Student: The target is a bacterial PepSY domain-containing protein, possibly just one domain of it, with this sequence: MDEVRTELAAKTLAKVFAVAEFGVTESAITIINTMPVTGAIIAKHSYSIELSVMHNNGTWKSHQLAVDVKSGNVTLIY

The starting design is an 81-residue minibinder: SEEEKEIVEAMILALENFAKNGPGNAKLVLKFIISEVKKMGGVSKSAVKKLEKVLKDFKDNDKKKIEKAIKILKKLLKLLQ

Here is the predicted structure of the unmutated complex.
Amino acid sequence: MDEVRTELAAKTLAKVFAVAEFGVTESAITIINTMPVTGAIIAKHSYSIELSVMHNNGTWKSHQLAVDVKSGNVTLIY
Amino acid sequence: SEEEKEIVEAMILALENFAKNGPGNAKLVLKFIISEVKKMGGVSKSAVKKLEKVLKDFKDNDKKKIEKAIKILKKLLKLLQ
Repeated sequence: MDEVRTELAAKTLAKVFAVAEFGVTESAITIINTMPVTGAIIAKHSYSIELSVMHNNGTWKSHQLAVDVKSGNVTLIY
Repeated sequence: SEEEKEIVEAMILALENFAKNGPGNAKLVLKFIISEVKKMGGVSKSAVKKLEKVLKDFKDNDKKKIEKAIKILKKLLKLLQ
């Protein structure tokens, strides 16, 4: 398994989600951290991604996303 | 390349989920996808042209246009093999 390529898929999914959810372009998105999620309950294809988004009011806000690269599901944690 | 395949697979999955849930900003999502496909160079040129055509007549939350974009990406994925 190549964790680097799976991480790339997670980042791509996170960016699509942020564009769709926040109505921003890619230039307004900064990936802060990407970590595989480990645990007996969580699939090996899950990632925790922190990203920062520049909103229309000029404020950067950080968000935490749970990404499953196999299903393509992205959940906004906060 | 294998990296390009992973990106295209992720975009297909994202659009499939997008079509189910119908979130707003579908036009911006398509613009992002076109930007990513352009980075793949000459092999993606046909896909870029087709995706730009989808974007031209696009109205937000048009599920049929989103499904067309998915088909275009699946063909690109086949070329990247």

Where does it sit?

Tutor: Two binder helices and their connecting loop cover a largely nonpolar, helical face running from target Arg5 to Glu26, and also reach target Ser71 and Gly72. All structures and outcomes here come from predictions, not measurements.

Student: Binder Glu2 forms a salt bridge with target Arg5, Ala10 touches target Ala9, Thr12 and Leu13, and Leu28 meets target Gly23. Before I order E2D+A10Y+L28S, does it hurt binding?

Tutor: Yes, predicted binding suffers. Asp2 keeps the bridge, but Tyr10 trades target Thr12 and Leu13 for Val69, and Ser28 only grazes the surface. Lost packing may explain it, though no edit is isolated.

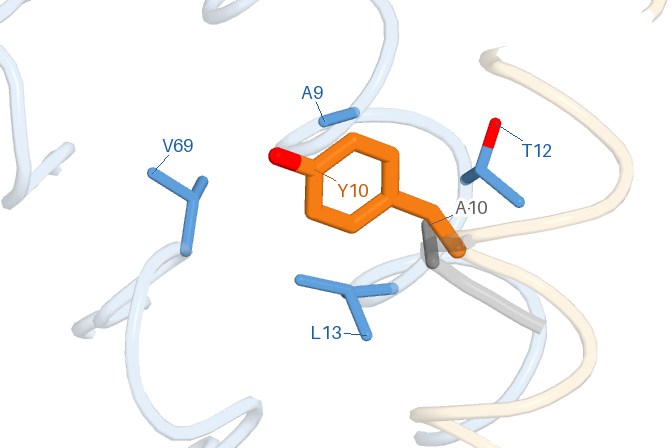
A10Y near target Ala9, Thr12, Leu13 and Val69, with the old side chain gray, the new one orange and target residues blue. Each close-up shows one of several predicted models, with close polar atoms joined by dashes; only those that persist from model to model count as bonds in the text.

Student: Binder Met11 brushes target Thr12, Gly22 has no lasting contact, and Phe32 lies against target Lys15, Val16, Val19 and Glu26. Does M11Y+G22P+F32Y affect binding?

Tutor: It seems to: predicted binding improves, making this the parent sequence. Tyr11 covers target Thr12 and Val16, Tyr32 keeps the same partners, and Pro22 stays off the target. Binder Pro23 and Leu28 gain contacts, while Lys39 loses its bridge to target Glu26. Broader nonpolar coverage plausibly helps.

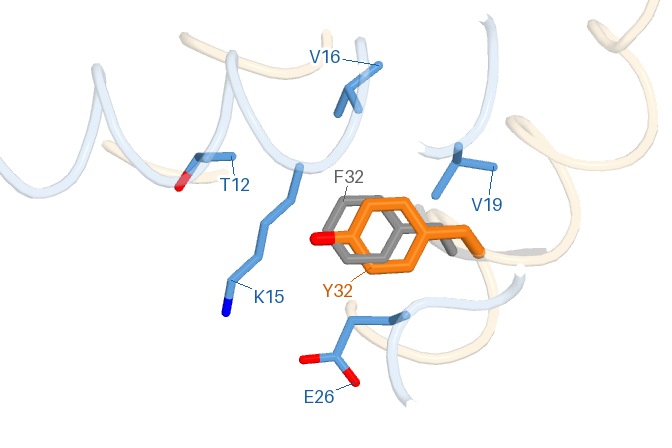
F32Y with target Lys15, Val16, Val19 and Glu26.

Student: Binder Leu28 now rests on target Val19, Gly23 and Val24. How does L28R change predicted affinity?

Tutor: It holds steady, so the parent sequence stays. Arg28 hydrogen-bonds to the backbone of target Gly23 but loses Val24, perhaps an even trade.

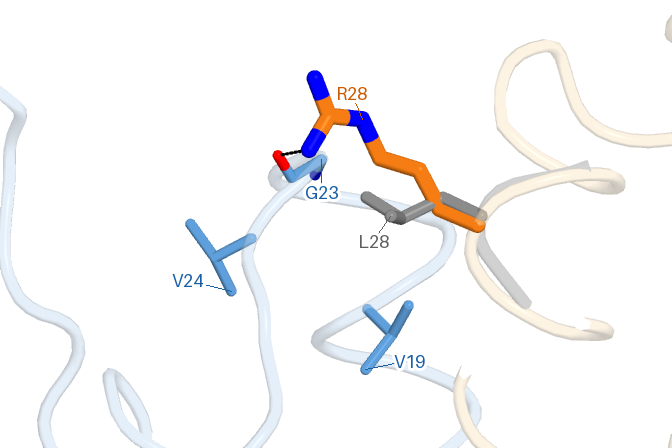
L28R with target Val19, Gly23 and Val24.

Student: Binder Ala10 touches target Thr12 and Leu13, Tyr11 covers Thr12 and Val16, and Ala14 meets Val16. Would A10Y+Y11A+A14M hurt binding?

Tutor: Yes, predicted binding suffers badly, and no reliable pose emerges. Crowding at position 10 and losing the ring at 11 are possible causes, but there are no contacts to check.

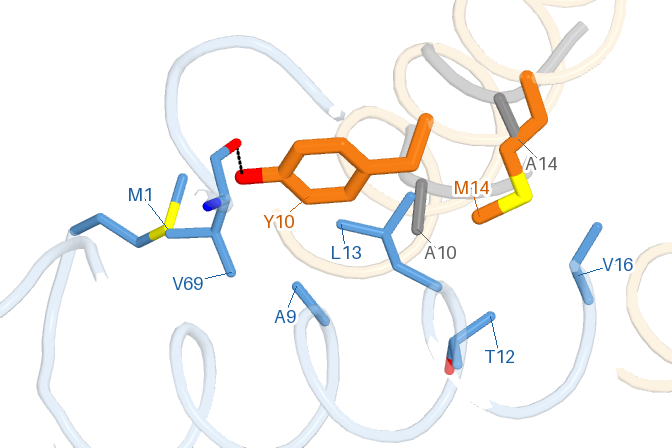
A10Y and A14M with target Ala9, Thr12, Leu13 and Val16.

Student: What about I7Y+A10Q+Y32D? Binder Ile7 touches target Leu8, Ala10 sits by Thr12 and Leu13, and Tyr32 spans Lys15, Val16, Val19 and Glu26. Is binding affected?

Tutor: Predicted binding weakens sharply, again without a trustworthy pose. Asp32 could repel target Glu26, and the other two may fit poorly, but that is conjecture.

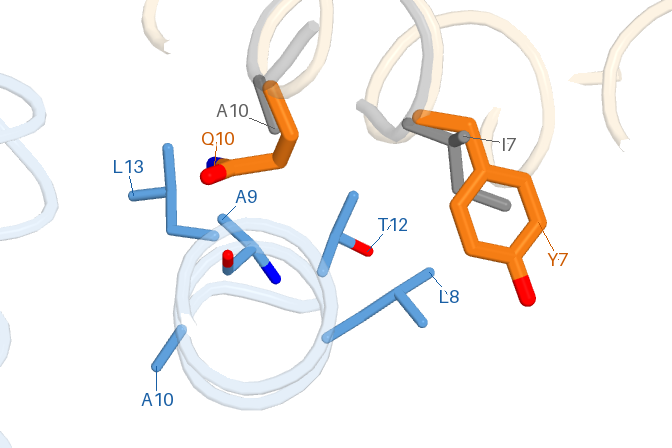
I7Y and A10Q, laid onto the earlier design's pose, with target Leu8, Ala9, Thr12 and Leu13.

Student: Binder Asn25, in the loop, touches target Ala20 and Gly23 and hydrogen-bonds to Ala20's backbone. Describe the change in predicted affinity from N25I.

Tutor: It falls. Ile25 keeps only the Ala20 contact, which binder Pro23 loses. Isoleucine's side chain cannot hydrogen-bond, which probably matters here.

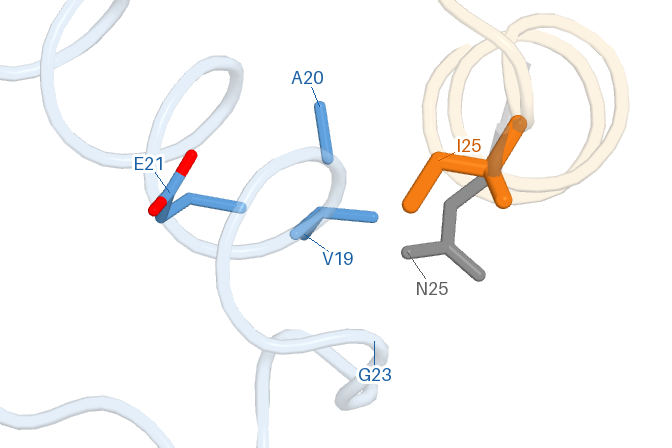
N25I with target Val19, Ala20, Glu21 and Gly23.

Student: Before N25H goes on the order sheet, does replacing that same hydrogen-bonding asparagine hurt?

Tutor: No, it's predicted to be essentially neutral, and Asn25 stays. His25 preserves both contacts and the hydrogen bond, supporting the idea that this position needs a donor.

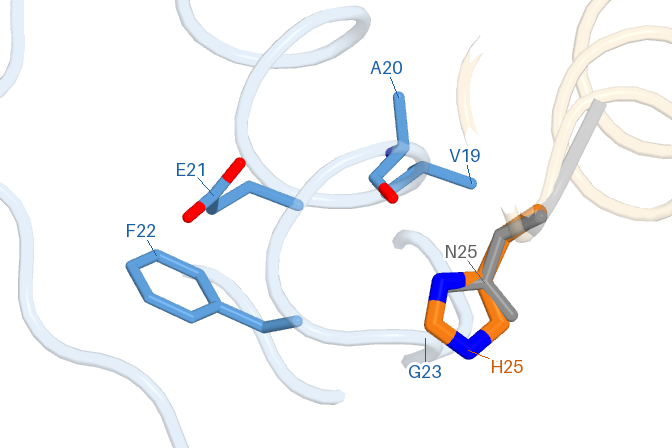
N25H with target Ala20, Glu21, Phe22 and Gly23.

Student: Binder Ala14 meets target Val16, Phe18 covers Val16 and Ala20, and Tyr32 still spans Lys15, Val16, Val19 and Glu26. Tell me whether A14V+F18W+Y32E affects binding.

Tutor: It seems to: predicted binding weakens. Val14 keeps its contact, but Trp18 finds no stable partner. Glu32 leaves target Lys15 and Val16 and, despite a hydrogen bond to Glu26's backbone, sits near its negative charge. Lost packing and repulsion may both contribute.

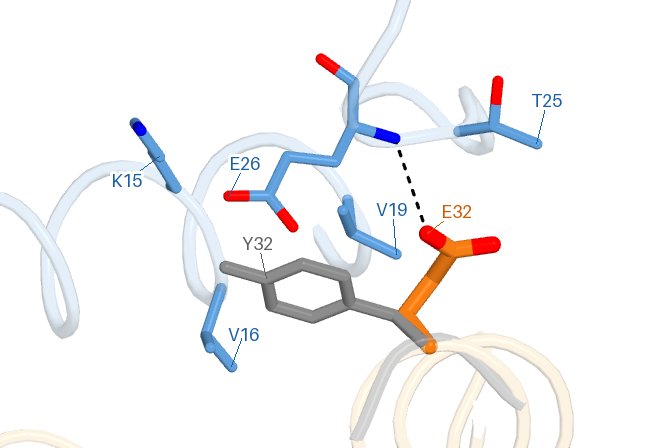
Y32E with target Lys15, Val16, Val19, Thr25 and Glu26.

Student: Binder Val29 touches target Val19 and Ala20. What does V29A do to predicted affinity?

Tutor: It rises, giving a new parent sequence. Ala29 touches only Ala20, but binder Asn25 adds a backbone-to-backbone hydrogen bond with that residue, and binder Ile33 reaches target Val16. The smaller side chain probably lets the helix settle closer.

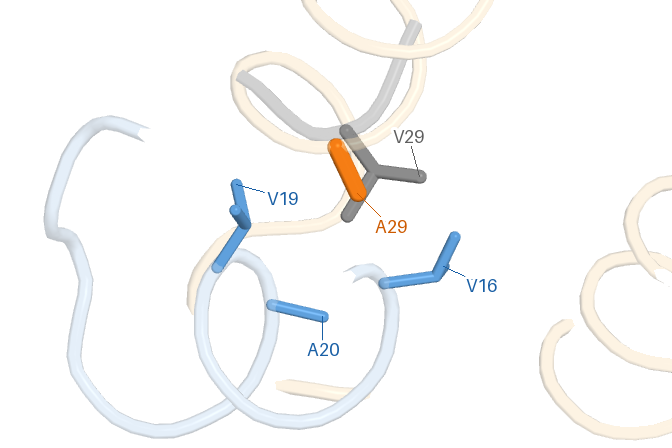
V29A with target Val16, Val19 and Ala20.

Student: Binder Glu6 touches target Arg5, Leu8 and Ala9, bridging to Arg5 and hydrogen-bonding to Thr6's backbone. Ala10 and Tyr32 keep their earlier partners. Does E6D+A10L+Y32K hurt binding?

Tutor: No, the prediction is about level, and the parent sequence stays. Asp6 keeps only the bridge, and binder Glu2, Glu3 and Ile7 lose contacts. However, Leu10 adds target Ala9, and Lys32 gives up Val19 but pairs with Glu26. Gains may offset losses.

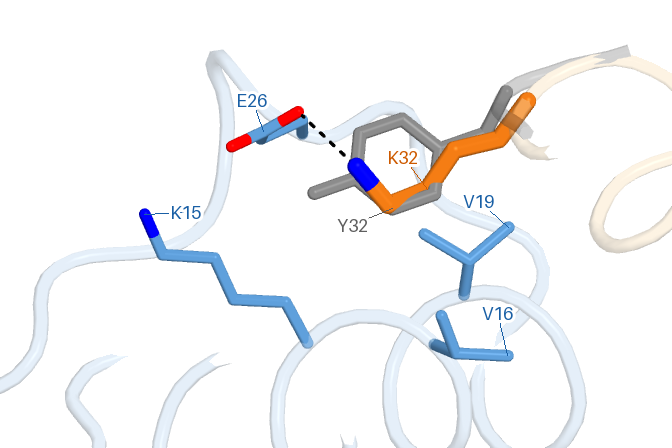
Y32K with target Lys15, Val16, Val19 and Glu26.

Student: With Ala29 in place, binder Leu28 still touches target Val19, Gly23 and Val24. Does L28R affect binding now?

Tutor: It doesn't appear to in the prediction, so Leu28 stays. Arg28 keeps all three contacts and hydrogen-bonds to Gly23's backbone. The contacts don't explain why that earns nothing.

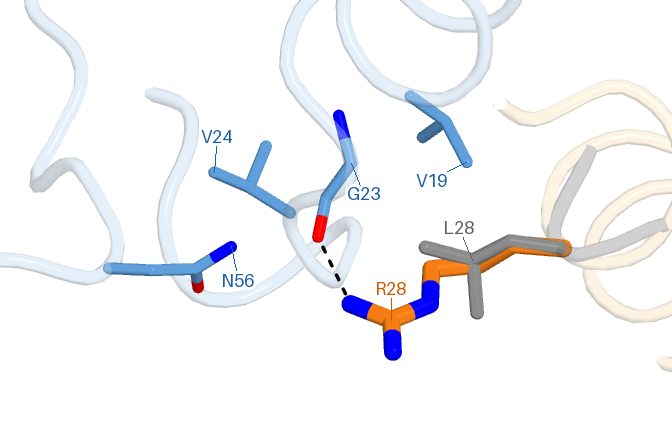
L28R with target Val19, Gly23, Val24 and Asn56.

Student: E6V replaces the binder glutamate that bridges to target Arg5, bonds to Thr6's backbone and touches Leu8 and Ala9. What happens to predicted affinity?

Tutor: It rises, and Val6 joins the parent sequence. Both polar interactions go, while packing against Arg5, Leu8 and Ala9 remains. Valine likely suits this nonpolar patch better, since partly burying a charge means stripping away its water.

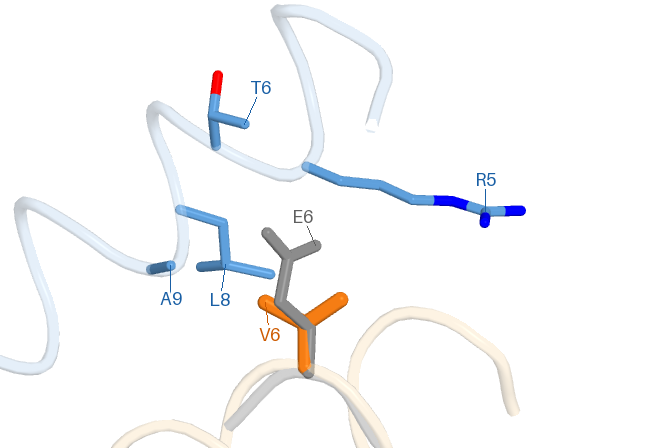
E6V with target Arg5, Thr6, Leu8 and Ala9.

Student: On this parent sequence, does L28R hurt? The leucine still contacts target Val19, Gly23 and Val24.

Tutor: No, it's again predicted to be neutral and isn't kept. Arg28 holds those contacts and bonds to Gly23's backbone. Its long hydrocarbon stem may simply stand in for leucine.

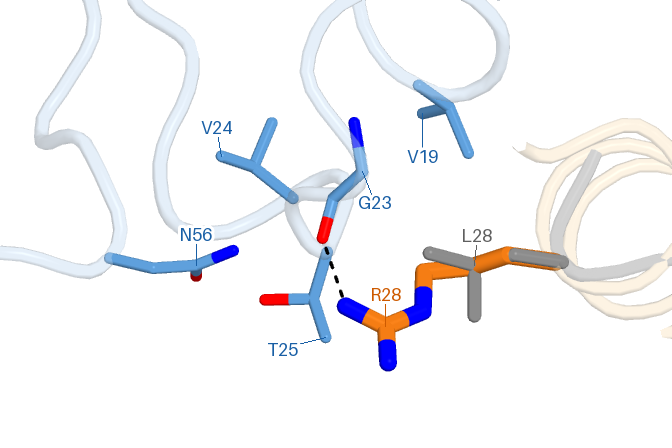
L28R with target Val19, Gly23, Val24 and Thr25.

Student: Does Y32N affect binding? It removes the binder's ring from target Lys15, Val16, Val19 and Glu26.

Tutor: Apparently not: predicted binding is similar, and Tyr32 stays. Asn32 touches Val19 and hydrogen-bonds to Glu26, perhaps compensating for lost packing, although binder Glu36 now lies near that like charge.

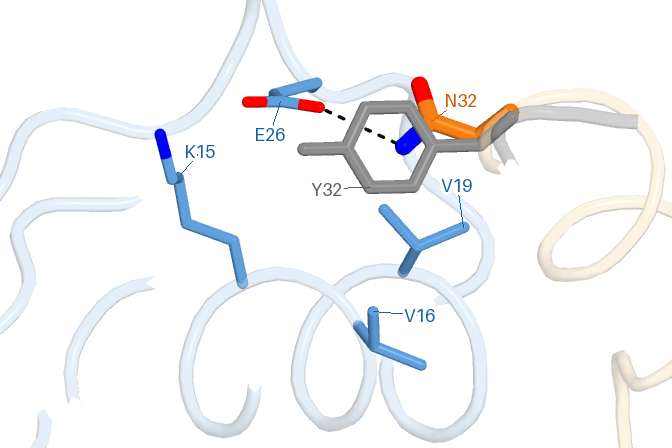
Y32N with target Lys15, Val16, Val19 and Glu26.

Student: Binder Glu2 bridges to target Arg5, Ala14 meets Val16, and Leu28 touches Val19, Gly23 and Val24. Describe the change in predicted affinity from E2W+A14M+L28R.

Tutor: It rises, and all three enter the parent sequence. Trp2 lies against target Val4, Arg5 and Leu8, Met14 reaches Leu13, Val16 and Phe17, and Arg28 adds its usual hydrogen bond. Binder Ile7 also gains target Thr12. Since L28R alone is neutral, the added nonpolar packing is the likelier cause. Met14 also appears in an earlier step that fares badly, so context matters.

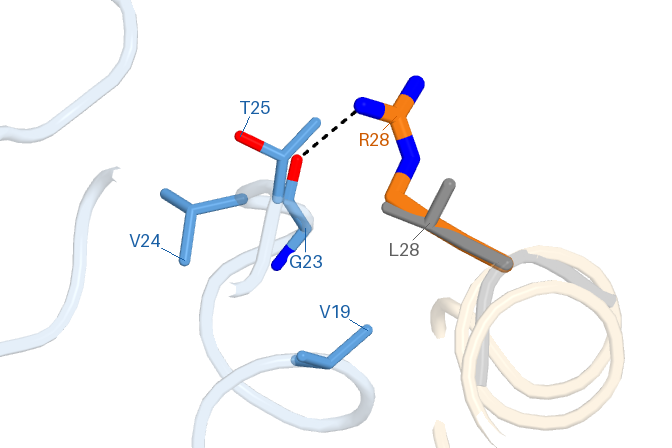
L28R with target Val19, Gly23, Val24 and Thr25.

Student: Binder Glu3 touches target Leu8. Before I order E3M, does it hurt binding?

Tutor: No, it's predicted to be essentially neutral, so Glu3 stays. Met3 also touches only Leu8, and binder Ile7 loses target Thr12. The greasier side chain seems to find nothing extra to cover.

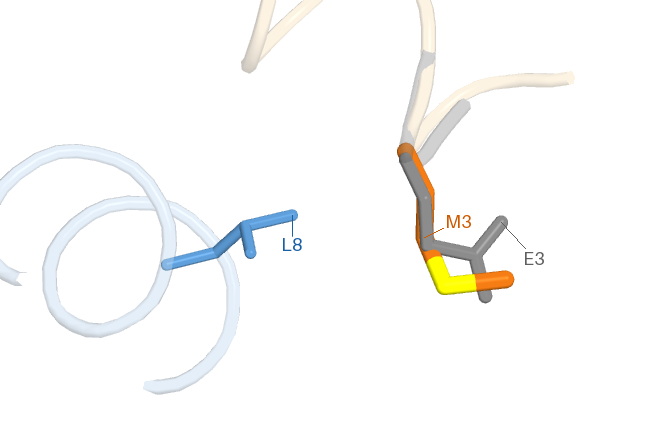
E3M with target Leu8.

Student: Binder Arg28 contacts target Val19, Gly23 and Val24 and bonds to Gly23's backbone. Does R28H affect binding?

Tutor: Not appreciably, by the prediction, and Arg28 stays. His28 keeps only the Gly23 contact, suggesting a tolerant position.

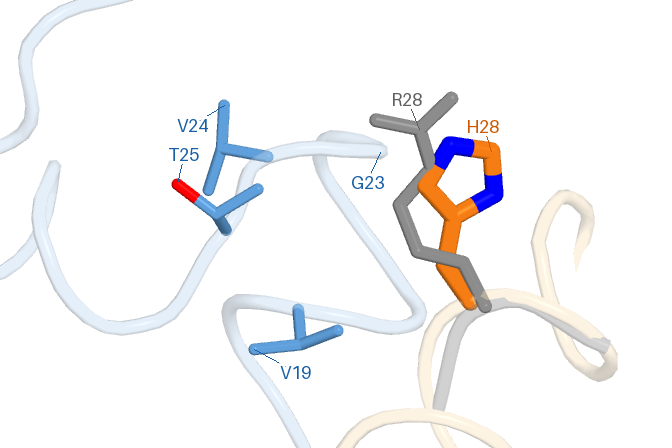
R28H with target Val19, Gly23, Val24 and Thr25.

Student: Which design is best overall?

Tutor: The one carrying E2W+E6V+M11Y+A14M+G22P+L28R+V29A+F32Y. It has a confidently modelled interface and is predicted to bind far better than the start: SWEEKVIVEAYILMLENFAKNPPGNAKRALKYIISEVKKMGGVSKSAVKKLEKVLKDFKDNDKKKIEKAIKILKKLLKLLQ

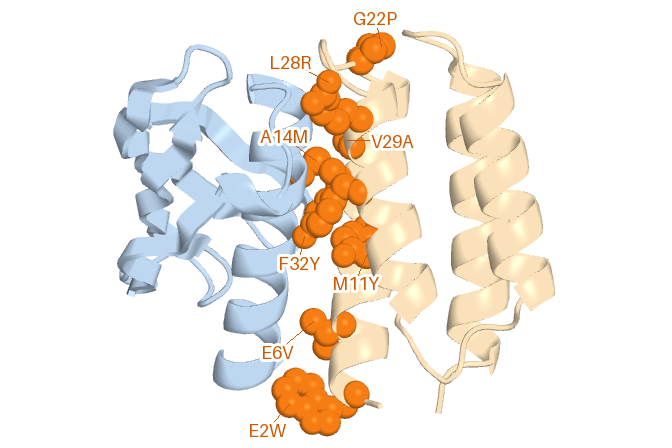
The whole final complex, with the target pale blue, the binder pale orange and side chains that differ from the start as orange spheres.

Student: So what does this target want from a binder?

Tutor: The predictions favor nonpolar coverage of its helical face, from target Val4 to Ala20. Binder Val6 helps on its own, while Trp2, Tyr11 and Met14 arrive in favorable combinations. Ile7, Phe18 and Ile33 add packing, and Leu13 and Asn17, never varied, contact target Ser71 and Gly72.

They also favor a small residue at binder position 29 and a hydrogen-bond donor, asparagine or histidine, at 25 for target Ala20's backbone. Position 28 accepts leucine, arginine or histidine. Position 32 takes an aromatic ring or a polar partner for target Glu26.

Avoid isoleucine at 25. Be wary too of acids at 32, tyrosine or glutamine at 10 and tryptophan at 18, though these appear only in combined edits. Salt bridges to target Arg5 look dispensable when nonpolar packing takes their place.